# Fitting an antibody to cytidine deaminase

The target is a cytidine deaminase from Sphingomonadaceae, an enzyme that converts cytidine to uridine. The site is a patch of helices, short stretches of strand and loops, mixing methionines, charged side chains and exposed backbone.

Target sequence: MTMKDASVAALVEAARGAMAHAHAPYSGFAVGAAVRLTDGEIVAGTNFENASYGLSLCAETVALATVNSRGRLADVEAIAVVGGADGVTPCGRCRQVMVEAEQIAGRPIAVYCASASGDAVTEHRVSALLPYAFGPMDLGVTRKKRS

Starting antibody Fv: VH: QVQLQESGAELVRPGASVKLSCKASGYDLTLYRMNWVKQRPGQGLEWIGNIATLLDYPNYNQKFKDKATLTVDKSSNTAYIQLSSPTSEDSAVYYCTRYDFDDDYWGQGTTLTVSA VL: DIQLTQSPALMSASPGEKVTMTCSASSSVRGVYWYQQKPRSSPKPWIYLTSYLASGVPARFSGSGSGTSYSLTISSMEAEDAATYYCQQRGSRSYTFGGGTKLELK

Modelled complex:
């Protein structure tokens, strides 16, 4: 088993573990997400739905918001998203959240998609999931070094 | 294939600012942070900092924040480190490196000598 | 600011001996990276995330540890293993190296 394969399996398993805690009473559709950081730490998230549907947060957004709350948004390396019988891909809103994370991290972020219980994993790049995205670069987000 | 090609050895007088370069080939520099590492003769490795090359946003080891300035020229696919007011303690080999999960790349190093 | 302390700073081993060196962190880390460096060469990736060998690294090498205590082990010393080994942590916006362990052939 390669290091990449073992790393992906661990990330997918963490995302699956998080599904058990989903708050998804309106859709009935649990999703788990996990984020791997540069030191190997894994941060998980799951659905946080709201009765006002526009306020619902996807698993990926919950996981990335948690990473940010720990001061580690720049440390994101990879994301897993799991759910459904055949697997899921991130919604468009979460793809935009991932673009923010990718540009801040300054490295390509891989997104691994898997089903709730199967062995198959598909790999995507954030840039392929949301081509022509608007992000920090477009707003000139730059911190000058001390001058 | 990814290569990081560093500038040649430098000999400078104390106090004369110096700028070392690291040209990336085989990938778009803006896709990865560029890291810089110092190694004095017979000494260990010290991480100086890195720069988010897309956003031109540096992150420094506190020890080096008043010594080093990290910059990037996206058009030439080249990263730079500038050392202010060099002393003999700045005499070292300087490496640029691109860390990744399973795919680290290192330059060959640039030897800086600050004459006494 | 996490400090990594490597022990011993210098050691020798004969061919066939088991070698173990350590990397201690001043506070808990999630994992460490190991590099091998030979004279006049840049450091080479050796072990990722505590225990995963880099491509081309011989199976006689292993890494282990958690929290504040990590180690690199060579099950049977070979002449080409003589080098300096560094550990590194990659968290909390600072990538810290240990001071290194120089391993010499006896």
């Amino acid at each position: 088993m390669t290091m990449k394969d073992a790393s992906v399996a661990a990330l997918v398993e963490a995302a699956r573990g998080a599904m058990a805690h989903a708050h998804a009473p309106y859709s009935g559709f649990a999703v788990g997400a996990a984020v791997r950081l540069t030191d190997g730490e894994i941060v998980a998230g799951t659905n946080f739905e709201n009765a006002s549907y526009g306020l619902s947060l996807c698993a990926e957004t919950v996981a990335l918001a948690t990473v940010n709350s720990r001061g580690r948004l720049a440390d994101v390396e990879a994301i897993a998203v799991v759910g459904g019988a055949d697997g899921v891909t991130p919604c468009g809103r979460c793809r935009q959240v991932m673009v923010e994370a990718e540009q801040i991290a300054g490295r390509p972020i891989a997104v691994y998609c898997a089903s709730a219980s199967g062995d198959a994993v598909t790999e995507h790049r954030v840039s392929a999931l949301l081509p022509y995205a608007f992000g920090p670069m477009d707003l000139g987000v730059t911190r000058k070094k001390r001058s | 294939q990814v290569q990081l090609q560093e500038s040649g050895a430098e000999l400078v007088r104390p106090g004369a600012s110096v700028k070392l370069s690291c040209k990336a080939s085989g990938y778009d520099l803006t896709l990865y942070r560029m890291n810089w590492v110092k190694q004095r003769p017979g000494q260990g490795l010290e991480w100086i900092g890195n720069i988010a090359t897309l956003l031109d946003y540096p992150n420094y080891n506190q020890k080096f924040k008043d010594k080093a300035t990290l910059t990037v020229d996206k058009s030439s696919n080249t990263a730079y480190i500038q050392l202010s007011s060099p002393t003999s303690e700045d005499s070292a080999v300087y490496y640029c490196t691109r860390y990744d999960f399973d795919d680290d790349y290192w330059g060959q190093g640039t030897t800086l000598t600050v004459s006494a | 600011d996490i400090q990594l302390t490597q022990s011993p700073a210098l050691m020798s081993a004969s061919p066939g001996e088991k070698v173990t060196m350590t990397c201690s962190a001043s506070s808990s880390v999630r994992g460490v990276y190991w590099y091998q460096q030979k004279p006049r060469s840049s450091p080479k990736p050796w072990i990722y995330l505590t225990s995963y060998l880099a491509s081309g690294v011989p199976a006689r090498f292993s890494g282990s540890g958690s929290g504040t205590s990590y180690s690199l082990t060579i099950s049977s010393m070979e002449a080409e293993d003589a080098a300096t080994y560094y550990c590194q942590q990659r968290g909390s916006r600072s990538y810290t190296f240990g001071g290194g362990t120089k391993l010499e052939l006896k």

Binder residues carry H: or L: for the heavy or light chain, and target residues have no prefix. Numbering is sequential along each chain. All structures here are computed, and every verdict on binding comes from a prediction, not a measurement.

In the starting model, H:Arg33 hydrogen-bonds to the backbone of Ile104, Ala105 and Gly106, while H:Phe101 rests against Met3, Ser7 and Arg36. The light chain meets Met3 and the stretch from Thr38 to Glu41. Each trial modifies the best design so far, called the parent.

## The heavy-chain loops

Q: H:Leu54, in CDR-H2, lies against Gln103 and Met137. How does H:L54E affect the bound state?

A: It is predicted to be strongly destabilised, and the parent stays. The variant has no reliable pose to inspect, but placing a carboxylate against methionine probably sacrifices hydrophobic contact and adds the cost of stripping water from a charge.

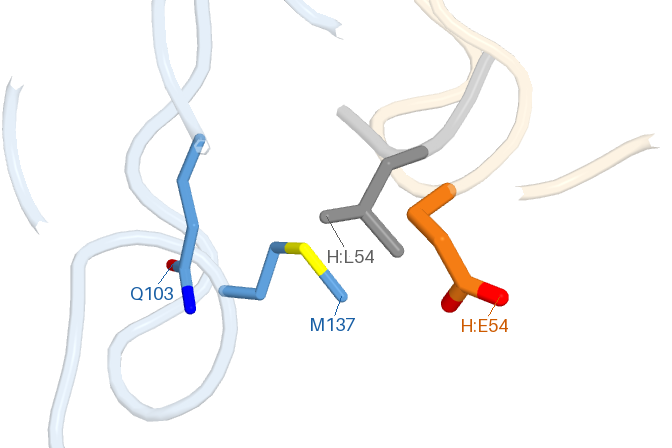
H:L54E beside Gln103 and Met137, with the old side chain gray, the new one orange and target residues blue. The close-ups each come from a single predicted structure, whose polar contacts are dashed; the text counts only contacts that most of the models share.

Q: H:Leu31, in CDR-H1, only grazes Gly106, Arg107 and Pro108. Is H:L31K expected to increase affinity?

A: No, little change is expected, so leucine remains. Lysine brushes the same residues just as lightly, suggesting that neither side chain contributes much.

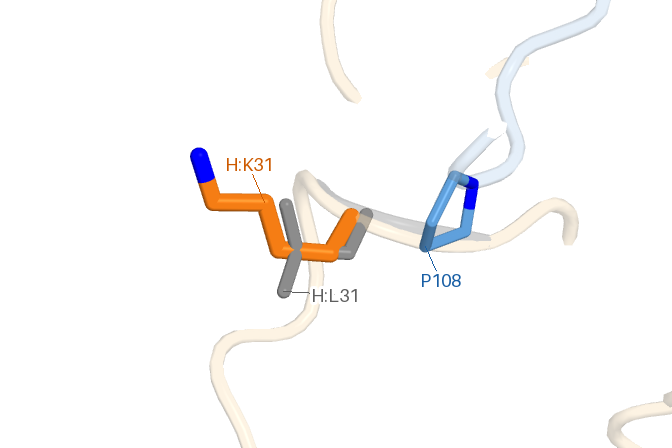
H:L31K with the target's Pro108.

Q: H:Tyr32 sits against Pro108, H:Leu54 meets Gln103 and Met137, and L:Arg93 has no consistent partner. Are H:Y32V, H:L54Y and L:R93T together affinity-enhancing or affinity-reducing?

A: They are expected to be sharply reducing, and the set is dropped. No dependable pose emerges. Valine may cover the proline poorly, or tyrosine may crowd the leucine's space, but this trial cannot separate the substitutions.

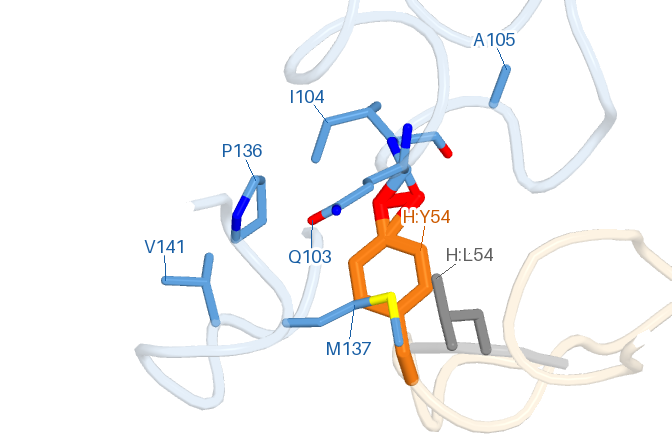
H:L54Y among Gln103, Ile104, Ala105, Pro136, Met137 and Val141.

Q: H:Tyr99, in CDR-H3, makes no lasting contact with the target. Should we expect H:Y99E to boost binding?

A: No, expect about the same binding; the parent is unchanged. Glutamate forms a salt bridge with Arg107. Elsewhere, L:Leu49 gains contact with Arg36, L:Tyr52 with Ser7 and L:Leu53 with Met3, but H:Phe101 loses Met3 and Ser7, and L:Tyr48 loses Met3. The gains and losses may simply cancel.

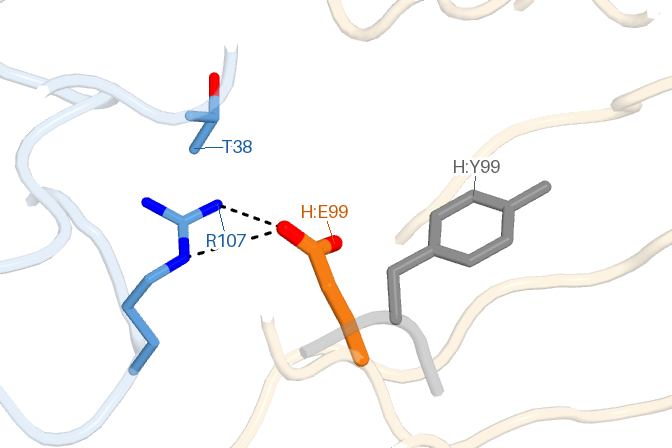
H:Y99E with Thr38 and Arg107.

## The light-chain loops and the hydrophobic contacts

Q: L:Arg30 touches Asp39 and forms a salt bridge with Glu41. L:Gly91 skims Arg72, and L:Ser92 skims Arg72 and Asp75. Is the combination of L:R30S, L:G91K and L:S92N enhancing, neutral or detrimental for affinity?

A: Enhancing, by prediction, and all three enter the parent. L:Ser30 gives up the salt bridge but makes a backbone hydrogen bond to Asp39 and nestles against Asp39, Gly40 and Glu41. L:Lys91 lies against Asp39 and, despite their shared positive charge, Arg72. Both L:Asn92 and L:Arg93 form backbone hydrogen bonds to Asp75, and the latter also reaches Ala74. H:Arg33 no longer sits close to the like-charged Arg107.

Closer seating of the light-chain loops plausibly outweighs the lost salt bridge, though no single substitution can take the credit.

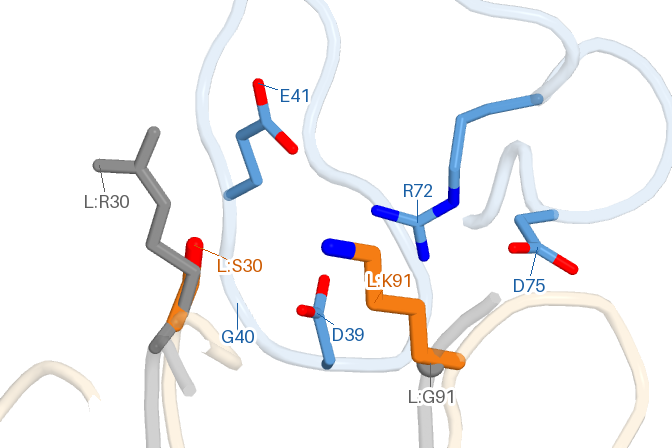
L:R30S and L:G91K with Asp39, Gly40, Glu41, Arg72 and Asp75.

Q: In this parent, H:Tyr32 contacts Pro108, H:Leu55 contacts Ile104 and Met137, and L:Tyr52 covers Met3, Ala6 and Ser7. Would the antibody bind better or worse after H:Y32F, H:L55Y and L:Y52H?

A: Much worse, according to the prediction, so none is kept. Without a trustworthy pose, the cause is uncertain. Tyrosine may be too bulky at H:55, histidine may suit Met3 less well, or the hydroxyl of H:Tyr32 may matter.

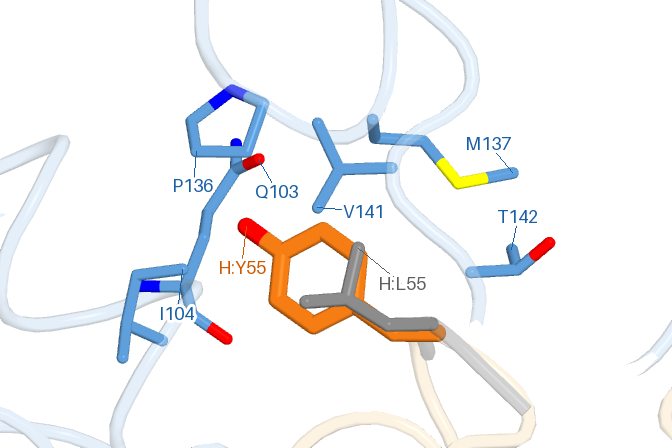
H:L55Y laid onto the parent's pose, with Gln103, Ile104, Pro136, Met137, Val141 and Thr142.

Q: L:Arg93, in CDR-L3, now touches Ala74 and bonds through its backbone to Asp75. What does L:R93T alone do to the bound state?

A: The modelled bound state is stabilised, and this variant becomes the parent. Threonine keeps the same contacts, so they do not explain the gain. A shorter, less flexible side chain may be easier to accommodate. The result also hints that the heavy-chain substitutions caused the decline when L:R93T was tried earlier, although that parent was different.

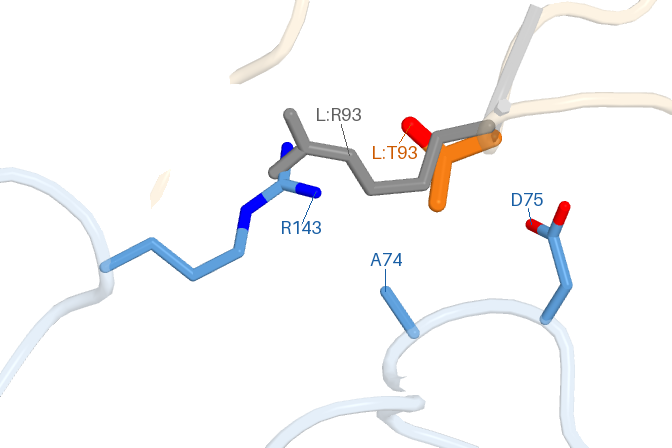
L:R93T with Ala74, Asp75 and Arg143.

Q: L:Gly31, in CDR-L1, shares a backbone-to-backbone hydrogen bond with Asp39. Is L:G31S expected to raise affinity?

A: No, it is expected to stay similar, and glycine is retained. Serine preserves the bond and adds no contact, so a small side chain appears to fit without helping.

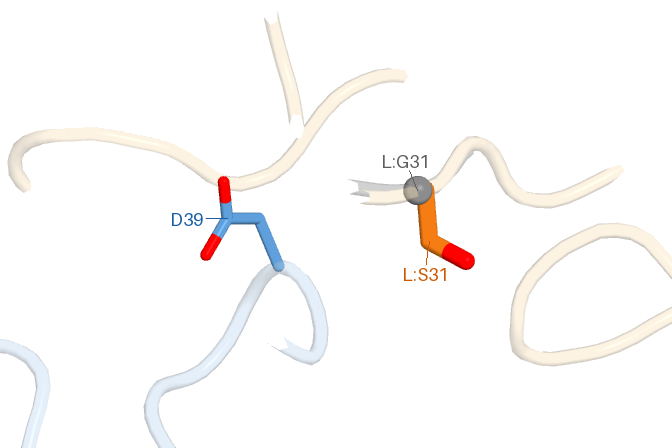
L:G31S next to Asp39.

Q: At that same glycine bonded to Asp39, is L:G31V likely to enhance or reduce affinity?

A: A large reduction is expected, and the parent stands. Valine keeps the bond and adds packing against Asp39, while L:Leu49 gains contact with Met3 and L:Asn92 a hydrogen bond to Arg72. However, L:Ser30 loses its backbone bond to Asp39. Since serine is tolerated at L:31, valine's branched bulk may be distorting a closely fitted loop.

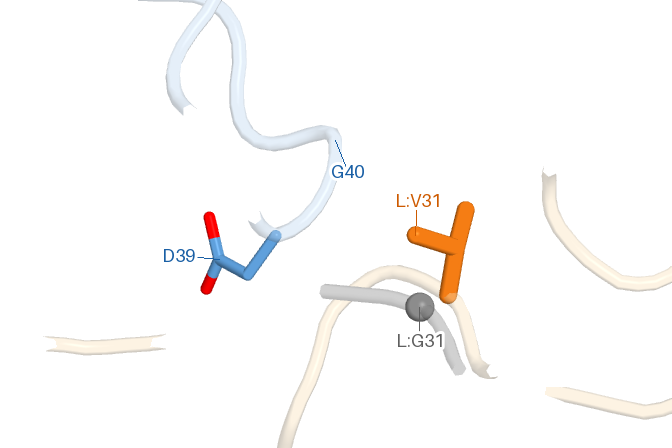
L:G31V next to Asp39 and Gly40.

## Around CDR-H2 and CDR-L3

Q: H:Tyr57 lies along Thr142, Arg143 and Lys144, near the target's C-terminus. Should we expect a boost in binding from H:Y57R?

A: No, expect essentially no change; tyrosine stays. Arginine touches only Thr142. Losing the other contacts at no evident cost suggests that they contribute little.

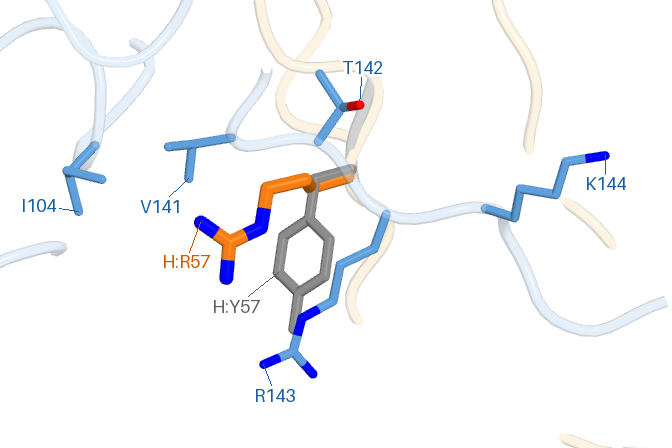
H:Y57R with Ile104 and the stretch from Val141 to Lys144.

Q: L:Asn92 makes a backbone hydrogen bond to Asp75. How should the effect of L:N92Y on affinity be classed: enhancing, neutral or detrimental?

A: Neutral, as computed, and it is not carried forward. Tyrosine keeps the bond and also leans on Arg72. The useful interaction here probably belongs to the backbone, which either residue supplies.

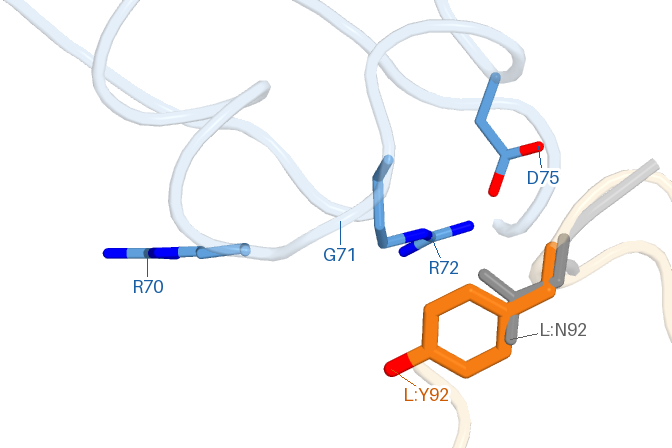
L:N92Y with Arg70, Gly71, Arg72 and Asp75.

Q: Returning to H:Tyr57 and its contacts with Thr142, Arg143 and Lys144, would binding be better or worse after H:Y57K?

A: Neither: predicted binding is similar, and the parent is kept. Lysine finds no stable partner, while H:Leu55 picks up contact with Thr142. As with arginine, the aromatic ring seems dispensable.

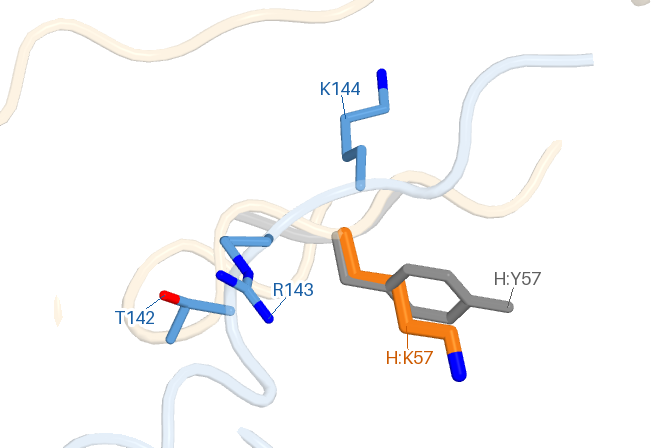
H:Y57K with Thr142, Arg143 and Lys144.

Q: H:Leu55 rests on Ile104, Pro136 and Met137, H:Tyr57 follows Thr142 to Lys144, and L:Gly31 bonds to the Asp39 backbone. What is the impact of H:L55P, H:Y57H and L:G31K on the bound state?

A: The prediction is severe destabilisation, and the set is discarded. No convincing pose is available. Proline could bend CDR-H2 and remove leucine's packing, while lysine could crowd L:31 as valine may have done. Histidine is a weaker suspect given the tolerance at H:57, but none of the three is tested alone.

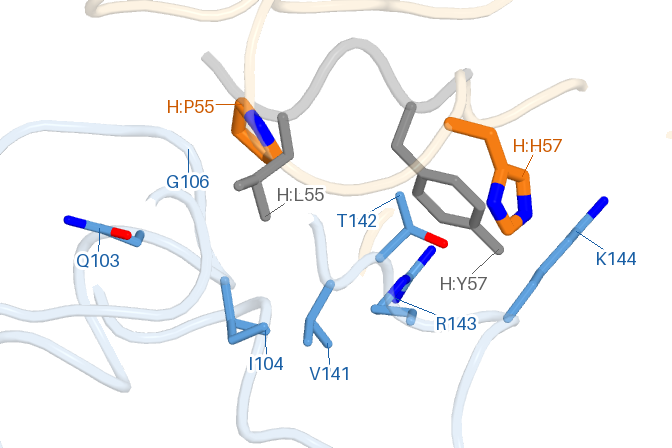
H:L55P and H:Y57H laid onto the parent's pose, with Gln103, Ile104, Gly106 and Val141 to Lys144.

Q: H:Ala52, in CDR-H2, has no persistent contact with the target. Is H:A52N expected to increase affinity?

A: Yes, an increase is expected, and the substitution is kept. Asparagine hydrogen-bonds to the backbone of Gln103 and Ile104. Its amide apparently reaches polar groups that alanine's methyl cannot engage, extending the backbone recognition provided by H:Arg33.

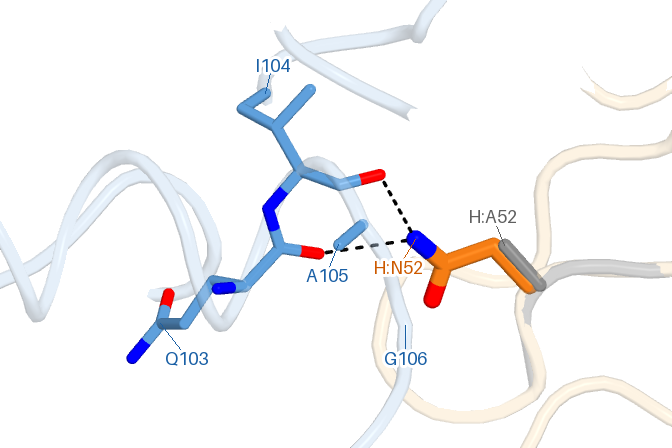
H:A52N with Gln103, Ile104, Ala105 and Gly106.

## The whole interface

The best design carries H:A52N, L:R30S, L:G91K, L:S92N and L:R93T. Its predicted binding is far better than that of the starting design, and its interface is modelled with confidence.

Final sequence: VH: QVQLQESGAELVRPGASVKLSCKASGYDLTLYRMNWVKQRPGQGLEWIGNINTLLDYPNYNQKFKDKATLTVDKSSNTAYIQLSSPTSEDSAVYYCTRYDFDDDYWGQGTTLTVSA VL: DIQLTQSPALMSASPGEKVTMTCSASSSVSGVYWYQQKPRSSPKPWIYLTSYLASGVPARFSGSGSGTSYSLTISSMEAEDAATYYCQQRKNTSYTFGGGTKLELK

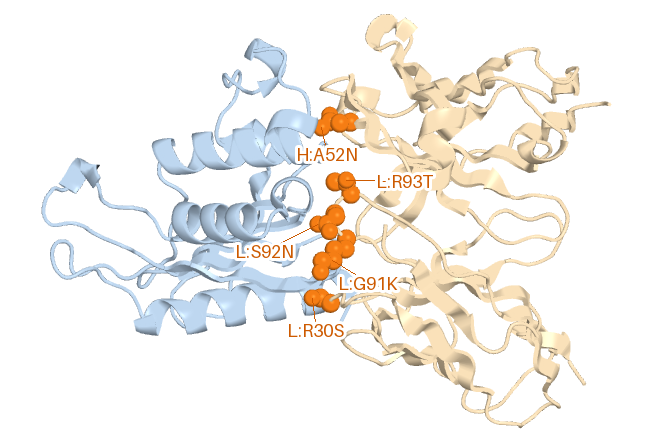
The final complex, with the target pale blue, the binder pale orange and side chains that differ from the start as orange spheres.

## What this target wants

The predictions favor hydrogen bonds involving backbone. On the heavy chain, an amide at H:52 joins H:Arg33 in holding the stretch from Gln103 to Gly106. On the light chain, L:Ser30 and L:Gly31 bond to Asp39, L:Tyr33 and L:Arg90 to Thr38, and L:Asn92 and L:Thr93 to Asp75. Serine, lysine and asparagine at L:30, L:91 and L:92 are favored as a group, and threonine is preferred to arginine at L:93. Position L:31 fares best when small, as glycine or serine.

They also favor keeping the hydrophobic contacts: leucines at H:54 and H:55 against Met137 and its neighbours, H:Tyr32 on Pro108, and the aromatic H:Phe101, L:Tyr48 and L:Tyr52 around Met3. Of these, only H:54 is substituted alone, so the case for the rest is less direct. H:31, H:57, H:99 and L:92 tolerate the single substitutions tried.

The predictions argue against a negative charge at H:54, branched bulk at L:31 and changing several packed residues at once. An extra salt bridge or contact need not improve predicted binding, especially when existing contacts are lost in exchange.